Student: I want to learn what makes a designed minibinder better against the DUF433 domain-containing protein, a bacterial protein. These are the two starting sequences, target first.
Target: MRLEDYFDFLGPNVIRIKGHRINLEDIVDYYCEGYSPEQIAQEFPGLSLEKIYATIAYYLHNKTDVDAYMKRLAKSFEEETREEAQELSPVAQRIRMLKTRQARGTLRNF
Starting binder: MTKEEFIERLLELGAEYFSDEIAVAFRRRVLEEKDLPPKDLALIADRYGRYALDPEQRAEFRRRVRAAREEAEAEEAAQ

Folding the sequences together gives this model.
């Protein structure tokens, strides 16, 4: 059995632990903050120690690629969160649209 | 606590720890996924805390989310 066999690689930004909704980065973040595998297990009921150790081993073996993956996720989170907040604020959206229309008209006249 | 009370507790924690922008996004995401079990709702909360909080605040937030999850799971197990 290979370490990759513990995961479903569902896309460039989704590495999921087989049989769970838990992603690779959910475990690696705890590990990088100094949590032991046993402490991590307490945070994820139903996730076996075997899968936790396999995830840590995968990270350590593929550190450069996993670090790049996690950086992409952080950037994606920031962009998605900003966009969602703007969609849930109708007043801010309406003001933004009015400012965009005024700016386009001004620029085009020059 | 009931699952509904757990969801309310997560939203209260989000309002307490996150900036207004992130708290709004977090609220929307939790309510969209409200039918998920407490463990998966807690996972959503932990993911937001990962990116929104500095390490000290994140550790505190994680402890409070875990405590609430354990209360919700204990009530489900007792039924």
């Amino acid at each position: 059995m290979r370490l990759e066999d513990y995961f479903d690689f569902l896309g460039p930004n989704v590495i999921r632990i087989k049989g769970h909704r838990i992603n690779l980065e959910d475990i690696v973040d705890y590990y990088c903050e100094g949590y032991s595998p046993e402490q991590i297990a307490q945070e994820f009921p139903g996730l076996s120690l075997e899968k936790i150790y396999a995830t840590i081993a995968y990270y350590l073996h593929n550190k450069t690629d996993v670090d790049a993956y996690m950086k992409r996720l952080a950037k994606s989170f920031e962009e998605e969160t900003r966009e969602e907040a703007q969609e849930l604020s109708p007043v801010a959206q309406r003001i933004r649209m009015l400012k965009t229309r005024q700016a386009r008209g001004t620029l085009r006249n020059f | 606590m009931t699952k509904e009370e757990f969801i309310e507790r997560l939203l209260e924690l989000g309002a307490e720890y996150f900036s207004d922008e992130i708290a709004v996004a977090f609220r929307r995401r939790v309510l969209e996924e409200k039918d998920l079990p407490p463990k998966d709702l807690a996972l959503i909360a932990d993911r937001y805390g990962r990116y929104a909080l500095d390490p000290e605040q994140r550790a505190e937030f994680r402890r409070r989310v875990r405590a609430a999850r354990e209360e919700a799971e204990a009530e489900e197990a007792a039924q």
Which part of the target is covered?

Tutor: Mostly helical surface. One stretch is acidic, with the target's Glu25, Asp26, Asp29 and Glu33 around Tyr30. Beside it lie Arg21, Ile22, Phe44 and the Gln42/Glu43 pair. Further along are Leu73, Ala74 and Phe77, then Thr81, Glu84, Ala85 and Leu88. The binder meets all this with its helices 2, 3 and 4 and one loop. Every structure and every effect we discuss is computed by a prediction model; nobody has measured binding. Each round tries one or more swaps on the best design so far, which I call the reference.

Student: Start with D40L. Asp40, on the binder's helix 3, rests against the target's Arg21. Does D40L reduce the binder's affinity for the target?

Tutor: Yes, the model predicts a large reduction, so the starting design stays the reference. Leu40 still touches Arg21, but it has no negative charge to offer that positive side chain, which is probably the problem. Nearby, the binder's Arg47, Arg66 and Arg69 each lose some packing.

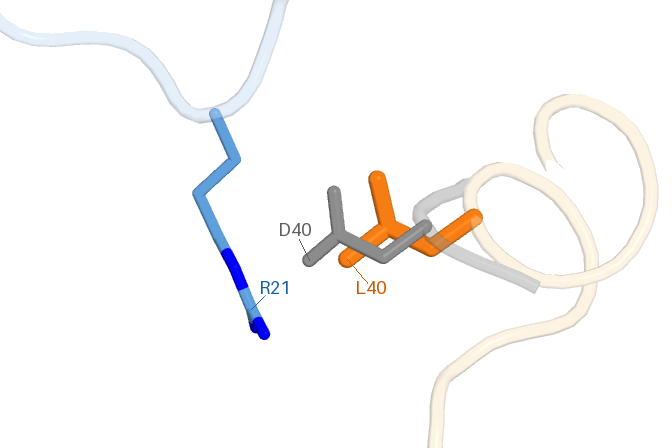
Close-up of D40L, with the old side chain in gray, the new one in orange and the target's Arg21 in blue. These views use one predicted model apiece and draw its polar contacts as dashes; the description keeps to bonds found in a majority of the models.

Student: Next is E21D/L36F/R62Q. Glu21 touches the target's Ala85, the loop residue Leu36 touches Arg21, and Arg62, on helix 4, packs on Tyr30 and forms a salt bridge with Glu33. Assuming the E21D/L36F/R62Q variant were built, would it beat the reference at binding the target?

Tutor: Probably not; it is predicted to fall short, and the reference is unchanged. Asp21 and Phe36 keep their neighbors' contacts, while Gln62 holds nothing steadily. Losing the positive charge facing Glu33 is a plausible cause, though the three swaps came together and can't be separated.

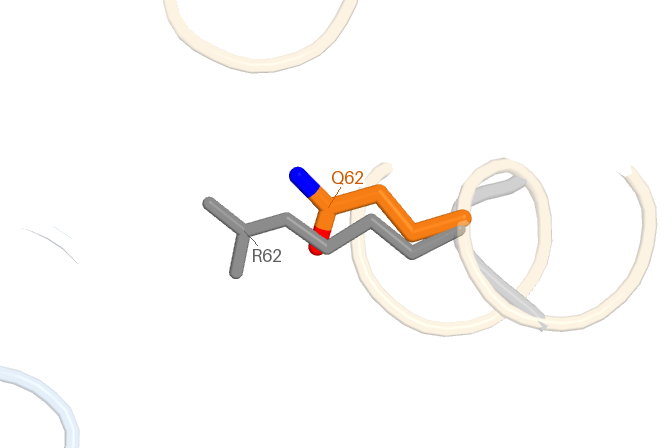
Close-up of R62Q, with the old binder laid onto the new pose and no target residue close enough to be drawn.

Student: Now R62F/R69W. That puts an aromatic ring near the target's Tyr30, and another where the binder's Arg69 packs on Pro45 and hydrogen-bonds to the backbone of Gln42. Is binding gained or reduced with R62F/R69W?

Tutor: Reduced, and by a wide margin in the prediction; the reference stands. Phe62 only grazes Tyr30 and can't form the salt bridge with Glu33. Trp69 still packs on Pro45 but loses the hydrogen bond. The binder also shifts in its pose. Two positive charges are gone from beside an acidic surface, which may be why, but the pair doesn't show which swap matters more.

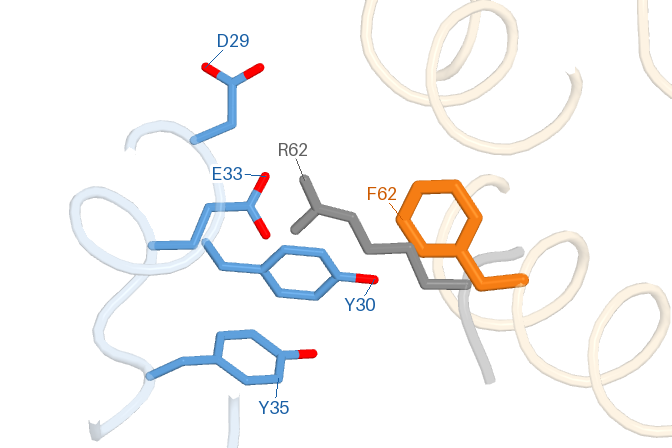
Close-up of R62F, with the target's Asp29, Tyr30, Glu33 and Tyr35.

Student: Then E21D/R47A/R50E. Arg47 forms a salt bridge with the target's Asp26 and hydrogen-bonds to the backbone of Arg21. Arg50 forms salt bridges with Asp26 and Asp29. Could E21D/R47A/R50E give the binder a tighter hold on the target?

Tutor: No, a much looser hold is predicted, and the reference remains. The model can't place this variant with confidence, so there are no new contacts to trust. A likely reason is charge: Ala47 is neutral, and Glu50 would bring a negative side chain to an already negative patch. The blame can't be divided among the three.

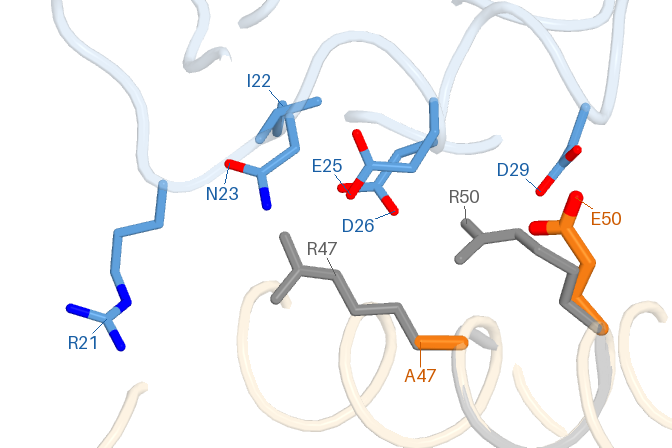
Close-up of R47A and R50E, with the variant laid onto the earlier design's pose and the target's Arg21, Ile22, Asn23, Glu25, Asp26 and Asp29.

Student: L43K is a single swap. Leu43 sits on helix 3 against the target's Ile22, Asp26 and Phe44. Relative to the reference, is the L43K variant a tighter or a looser binder of the target?

Tutor: Looser, and by a lot, according to the model; Leu43 stays. Lys43 finds no steady partner, even with Asp26 in the area. The pose moves, and the binder's Arg47 loses its contacts with Arg21 and Asp26. A charged side chain probably suits the greasy surface of Ile22 and Phe44 poorly.

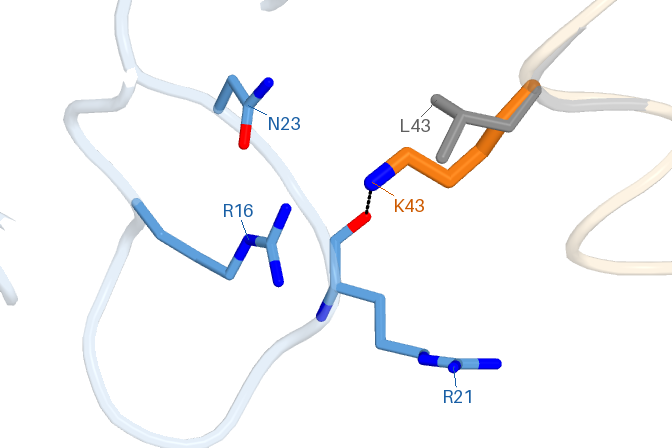
Close-up of L43K, with the old binder laid onto the new pose and the target's Arg16, Arg21 and Asn23.

Student: R47K/R50H is gentler than the earlier change at those positions, since lysine keeps the charge. Does R47K/R50H reduce the binder's affinity for the target?

Tutor: Yes, again by a large predicted margin, and the reference holds. Lys47 forms salt bridges with the target's Glu25 and Asp26 but loses the hydrogen bond to the backbone of Arg21. His50 hydrogen-bonds to Asp29 and Glu33, yet both of Arg50's salt bridges are gone. Histidine is mostly uncharged at neutral pH, so weaker charge pairing may contribute. Neither swap was tested alone.

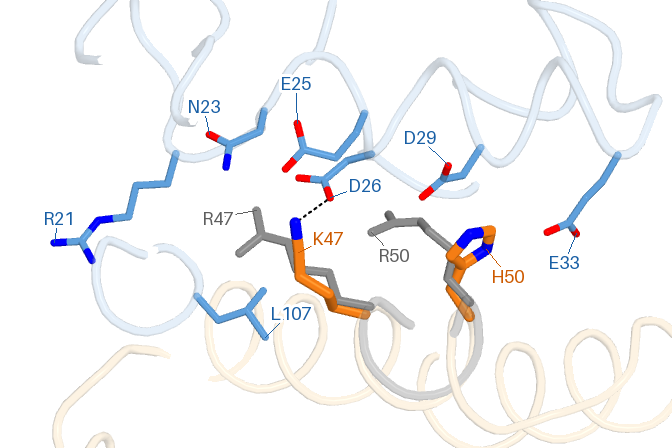
Close-up of R47K and R50H, with the target's Arg21, Asn23, Glu25, Asp26, Asp29, Glu33 and Leu107.

Student: What about R28K/R50K/R62H? Arg28, on helix 2, pairs with the target's Glu87, and we've met the other two. Assuming this variant were built, would it beat the reference at binding the target?

Tutor: Probably not; the model has it falling short, so nothing is carried forward. Lys28 packs on Glu84 instead of pairing with Glu87. Lys50 keeps the salt bridge with Asp29 but not the one with Asp26. His62 trades Tyr30 and Glu33 for a hydrogen bond to Glu43. The pose shifts too, and Leu43 loses Phe44. Fewer charge pairs may explain the drop, with no way to single out one swap.

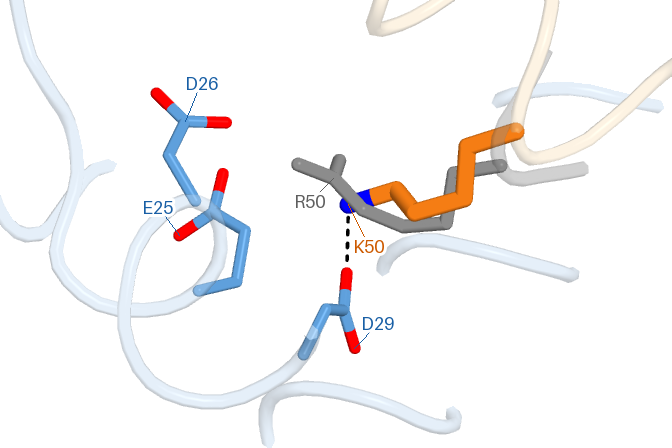
Close-up of R50K, with the target's Glu25, Asp26 and Asp29.

Student: Back to position 43 with L43A, which stays nonpolar but is much smaller. Is binding gained or reduced with L43A?

Tutor: Reduced, with a large predicted loss, and the reference still has Leu43. The model finds no pose it trusts for this variant. Since this is a single swap, the loss belongs to it: alanine is probably too small to fill the space between Ile22, Asp26 and Phe44.

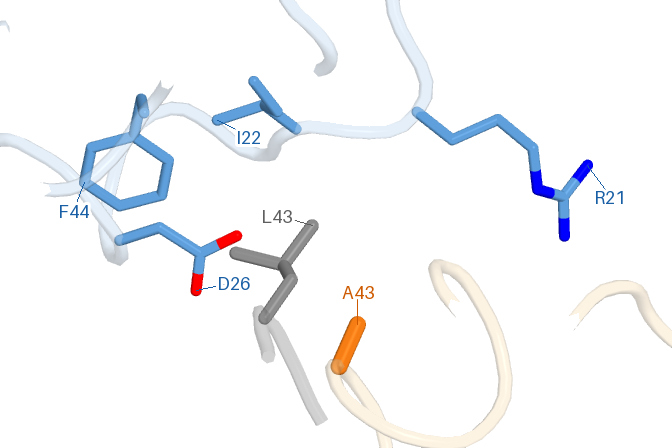
Close-up of L43A, with the target's Arg21, Ile22, Asp26 and Phe44.

Student: Y51F removes just one hydroxyl. Tyr51 is on helix 3, against the target's Leu73, Ala74 and Phe77. Could Y51F give the binder a tighter hold on the target?

Tutor: No, a looser hold is expected, and Tyr51 stays. Phe51 touches the same three residues, so its own contacts don't explain the result. What does change is the pose: the binder's Arg58, Arg66 and Arg69 lose packing on Glu33, Gln42 and Pro45.

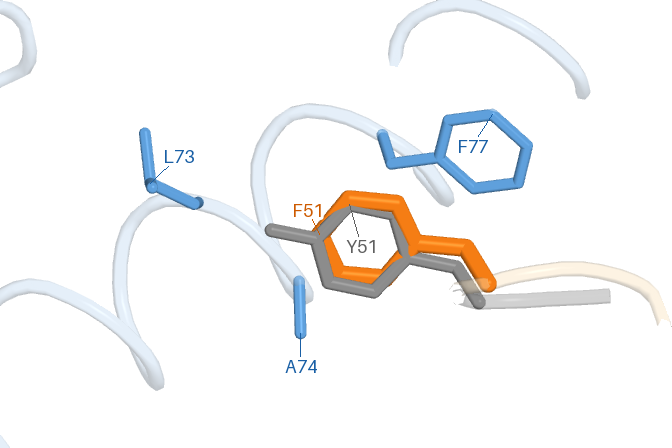
Close-up of Y51F, with the target's Leu73, Ala74 and Phe77.

Student: And Y51L, which drops the ring altogether? Relative to the reference, is it a tighter or a looser binder of the target?

Tutor: Looser, the model predicts, and the reference is still the starting design. Leu51 keeps Ala74 and Phe77 but loses Leu73. The pose shifts, and Arg50, Arg58 and Arg66 each give up some packing. A smaller side chain without a ring probably covers this patch less well.

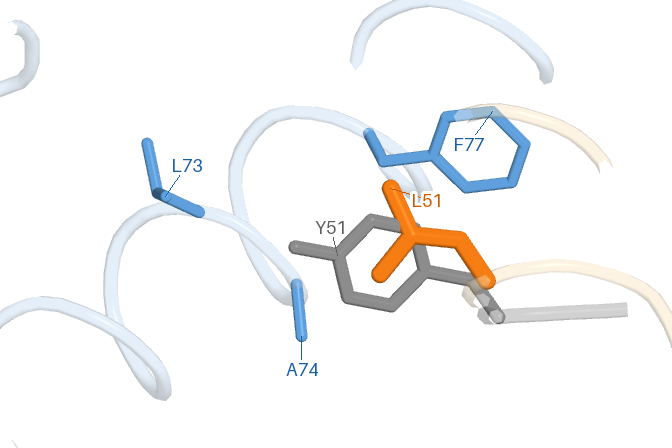
Close-up of Y51L, with the target's Leu73, Ala74 and Phe77.

Student: On to helix 2 with A25V. Ala25 touches only the target's Thr81. Does A25V reduce the binder's affinity for the target?

Tutor: No, it is predicted to raise it, so A25V is carried forward and becomes part of the reference. Val25 still packs on Thr81 and now reaches Glu84 and Ala85 as well. The larger nonpolar side chain probably fills space that alanine left open.

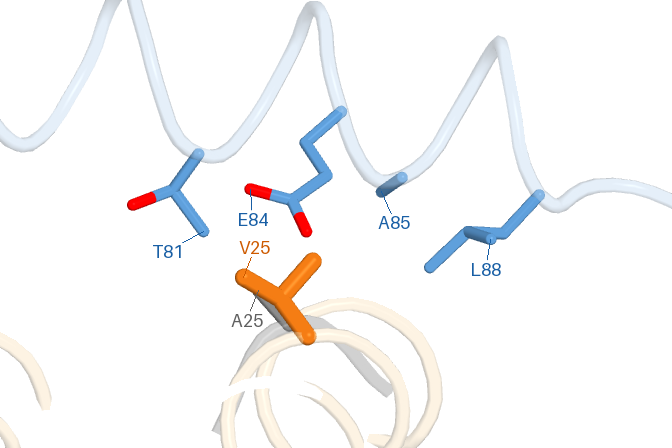
Close-up of A25V, with the target's Thr81, Glu84, Ala85 and Leu88.

Student: With Val25 in place, try L43V/Y51A/R66E. Arg66, on helix 4, hydrogen-bonds to the target's Gln42 and forms a salt bridge with Glu43. Assuming the L43V/Y51A/R66E variant were built, would it beat the reference at binding the target?

Tutor: Probably not; it is predicted to fall far short, and the reference keeps only A25V. Val43 holds Phe44 but loses Ile22 and Asp26. Ala51 keeps Phe77 alone. Glu66 hydrogen-bonds to Tyr30 but sits close to Glu43, negative beside negative. Lost bulk and clashing charge are both plausible causes, and the round can't weigh them.

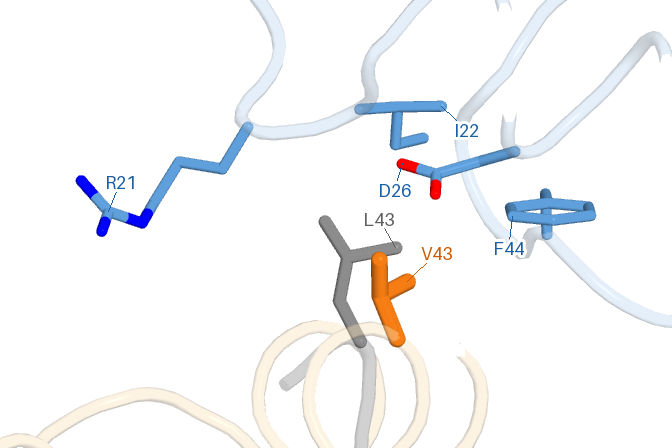
Close-up of L43V, with the target's Arg21, Ile22, Asp26 and Phe44.

Student: Next, E21G/R28H/K34R. In the reference, Arg28 now forms a salt bridge with the target's Glu84 and packs on Leu88, while the loop residue Lys34 touches nothing steadily. Is binding gained or reduced with E21G/R28H/K34R?

Tutor: Gained, by the model's estimate, so all three swaps join A25V in the reference. His28 swaps the salt bridge for a hydrogen bond to Glu84 and keeps Leu88. Gly21 only skims Ala85, and Arg34 is as idle as Lys34 was. These contacts don't account for the gain, and we can't tell which swap brings it.

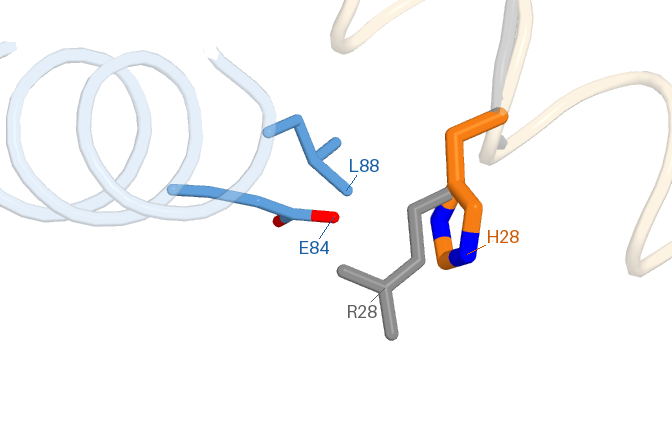
Close-up of R28H, with the target's Glu84 and Leu88.

Student: V24M/A59Q, then. Val24 packs on the target's Leu88 from helix 2, and Ala59, on helix 4, just brushes Tyr35. Could V24M/A59Q give the binder a tighter hold on the target?

Tutor: Yes, a tighter hold is predicted, and both swaps are carried forward. Met24 keeps Leu88 and adds Ala85 and Ser89, while Gln59 has no more than Ala59's slight contact. The longer nonpolar side chain at 24 is the likelier source of the gain, though A59Q came with it.

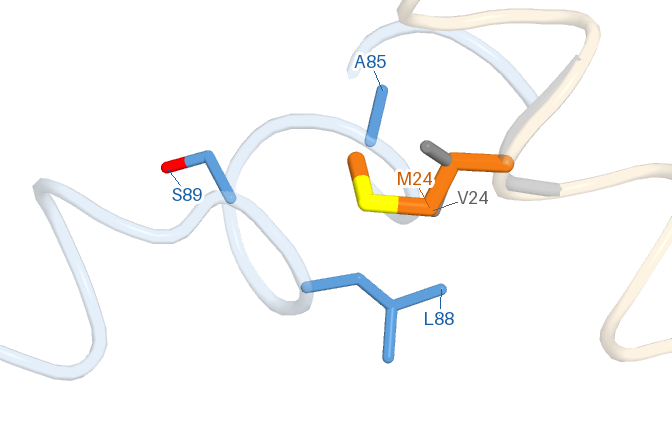
Close-up of V24M, with the target's Ala85, Leu88 and Ser89.

Student: Now H28E/D46N/R66Y. Asp46, on helix 3, hydrogen-bonds to the target's Tyr30 and packs on it. Relative to the reference, is this variant a tighter or a looser binder of the target?

Tutor: Looser, and far so in the prediction; the reference doesn't change. Glu28 still packs on Leu88. Asn46 loses Tyr30 entirely, and Tyr66 keeps only packing on Glu43, without the salt bridge or the hydrogen bond to Gln42. The lost charge at 66 may matter, but the three swaps can't be untangled.

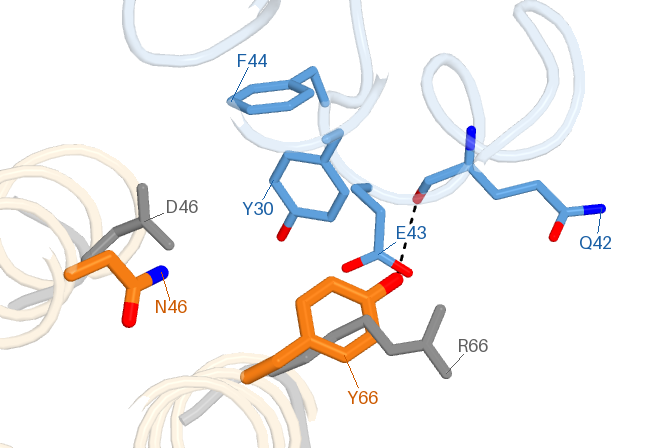
Close-up of R66Y and D46N, with the target's Tyr30, Gln42, Glu43 and Phe44.

Student: And L43R/D46E/R62Q? In the reference, Arg62 forms salt bridges with the target's Asp29 and Glu33 and hydrogen-bonds to Tyr30. Does L43R/D46E/R62Q reduce the binder's affinity for the target?

Tutor: Yes, by a large predicted margin, so the reference stands. Arg43 hydrogen-bonds to the backbone of Glu43 and touches Phe44, but loses Arg21, Ile22 and Asp26. Glu46 barely meets Tyr30, and Gln62 barely meets Glu33. The pose shifts, and Arg47 loses its links to Arg21 and Asp26. Putting a charge at 43 and removing one at 62 both look unhelpful, but their shares are unknown.

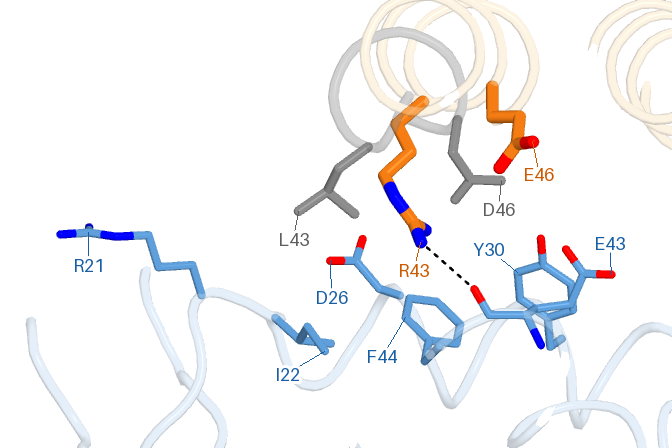
Close-up of L43R and D46E, with the target's Arg21, Ile22, Asp26, Tyr30, Glu43 and Phe44.

Student: So which design finishes best?

Tutor: The one carrying E21G, V24M, A25V, R28H, K34R and A59Q, predicted to bind far better than the start.
Final binder: MTKEEFIERLLELGAEYFSDGIAMVFRHRVLEERDLPPKDLALIADRYGRYALDPEQRQEFRRRVRAAREEAEAEEAAQ

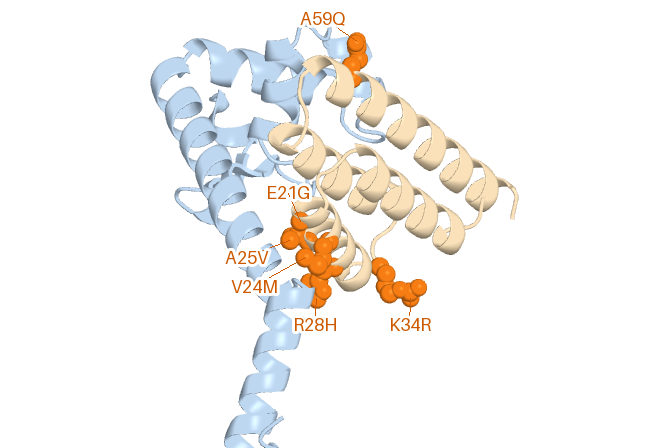
The whole final complex, with the target in pale blue, the binder in pale orange and the side chains that differ from the start as orange spheres.

Student: What does this target want from a binder?

Tutor: The predictions favor three things. First, nonpolar side chains of the right size. Leucine at 43 faces Ile22 and Phe44; lysine and alanine each fail there alone, and valine and arginine fail in company. Tyrosine at 51 covers Leu73, Ala74 and Phe77 better than phenylalanine or leucine. On helix 2, valine at 25 helps, and methionine at 24 probably does.

Second, arginines facing the acidic surface: 47 and 50 toward Asp26 and Asp29, 62 toward Asp29 and Glu33, 66 toward Glu43. Every replacement tried at these four positions sits in a losing variant, even lysine at 47 and 50, but always alongside other swaps, so this is a strong hint rather than proof.

Third, aspartate at 40, beside the target's Arg21, where leucine alone costs a lot. Aspartate at 46, by Tyr30, also looks worth keeping, with less certainty.

Avoid charge or missing bulk at 43, negative side chains facing the acidic patch, and trimming Tyr51. Helix 2 is where change has paid off, though histidine at 28 is unproven by itself.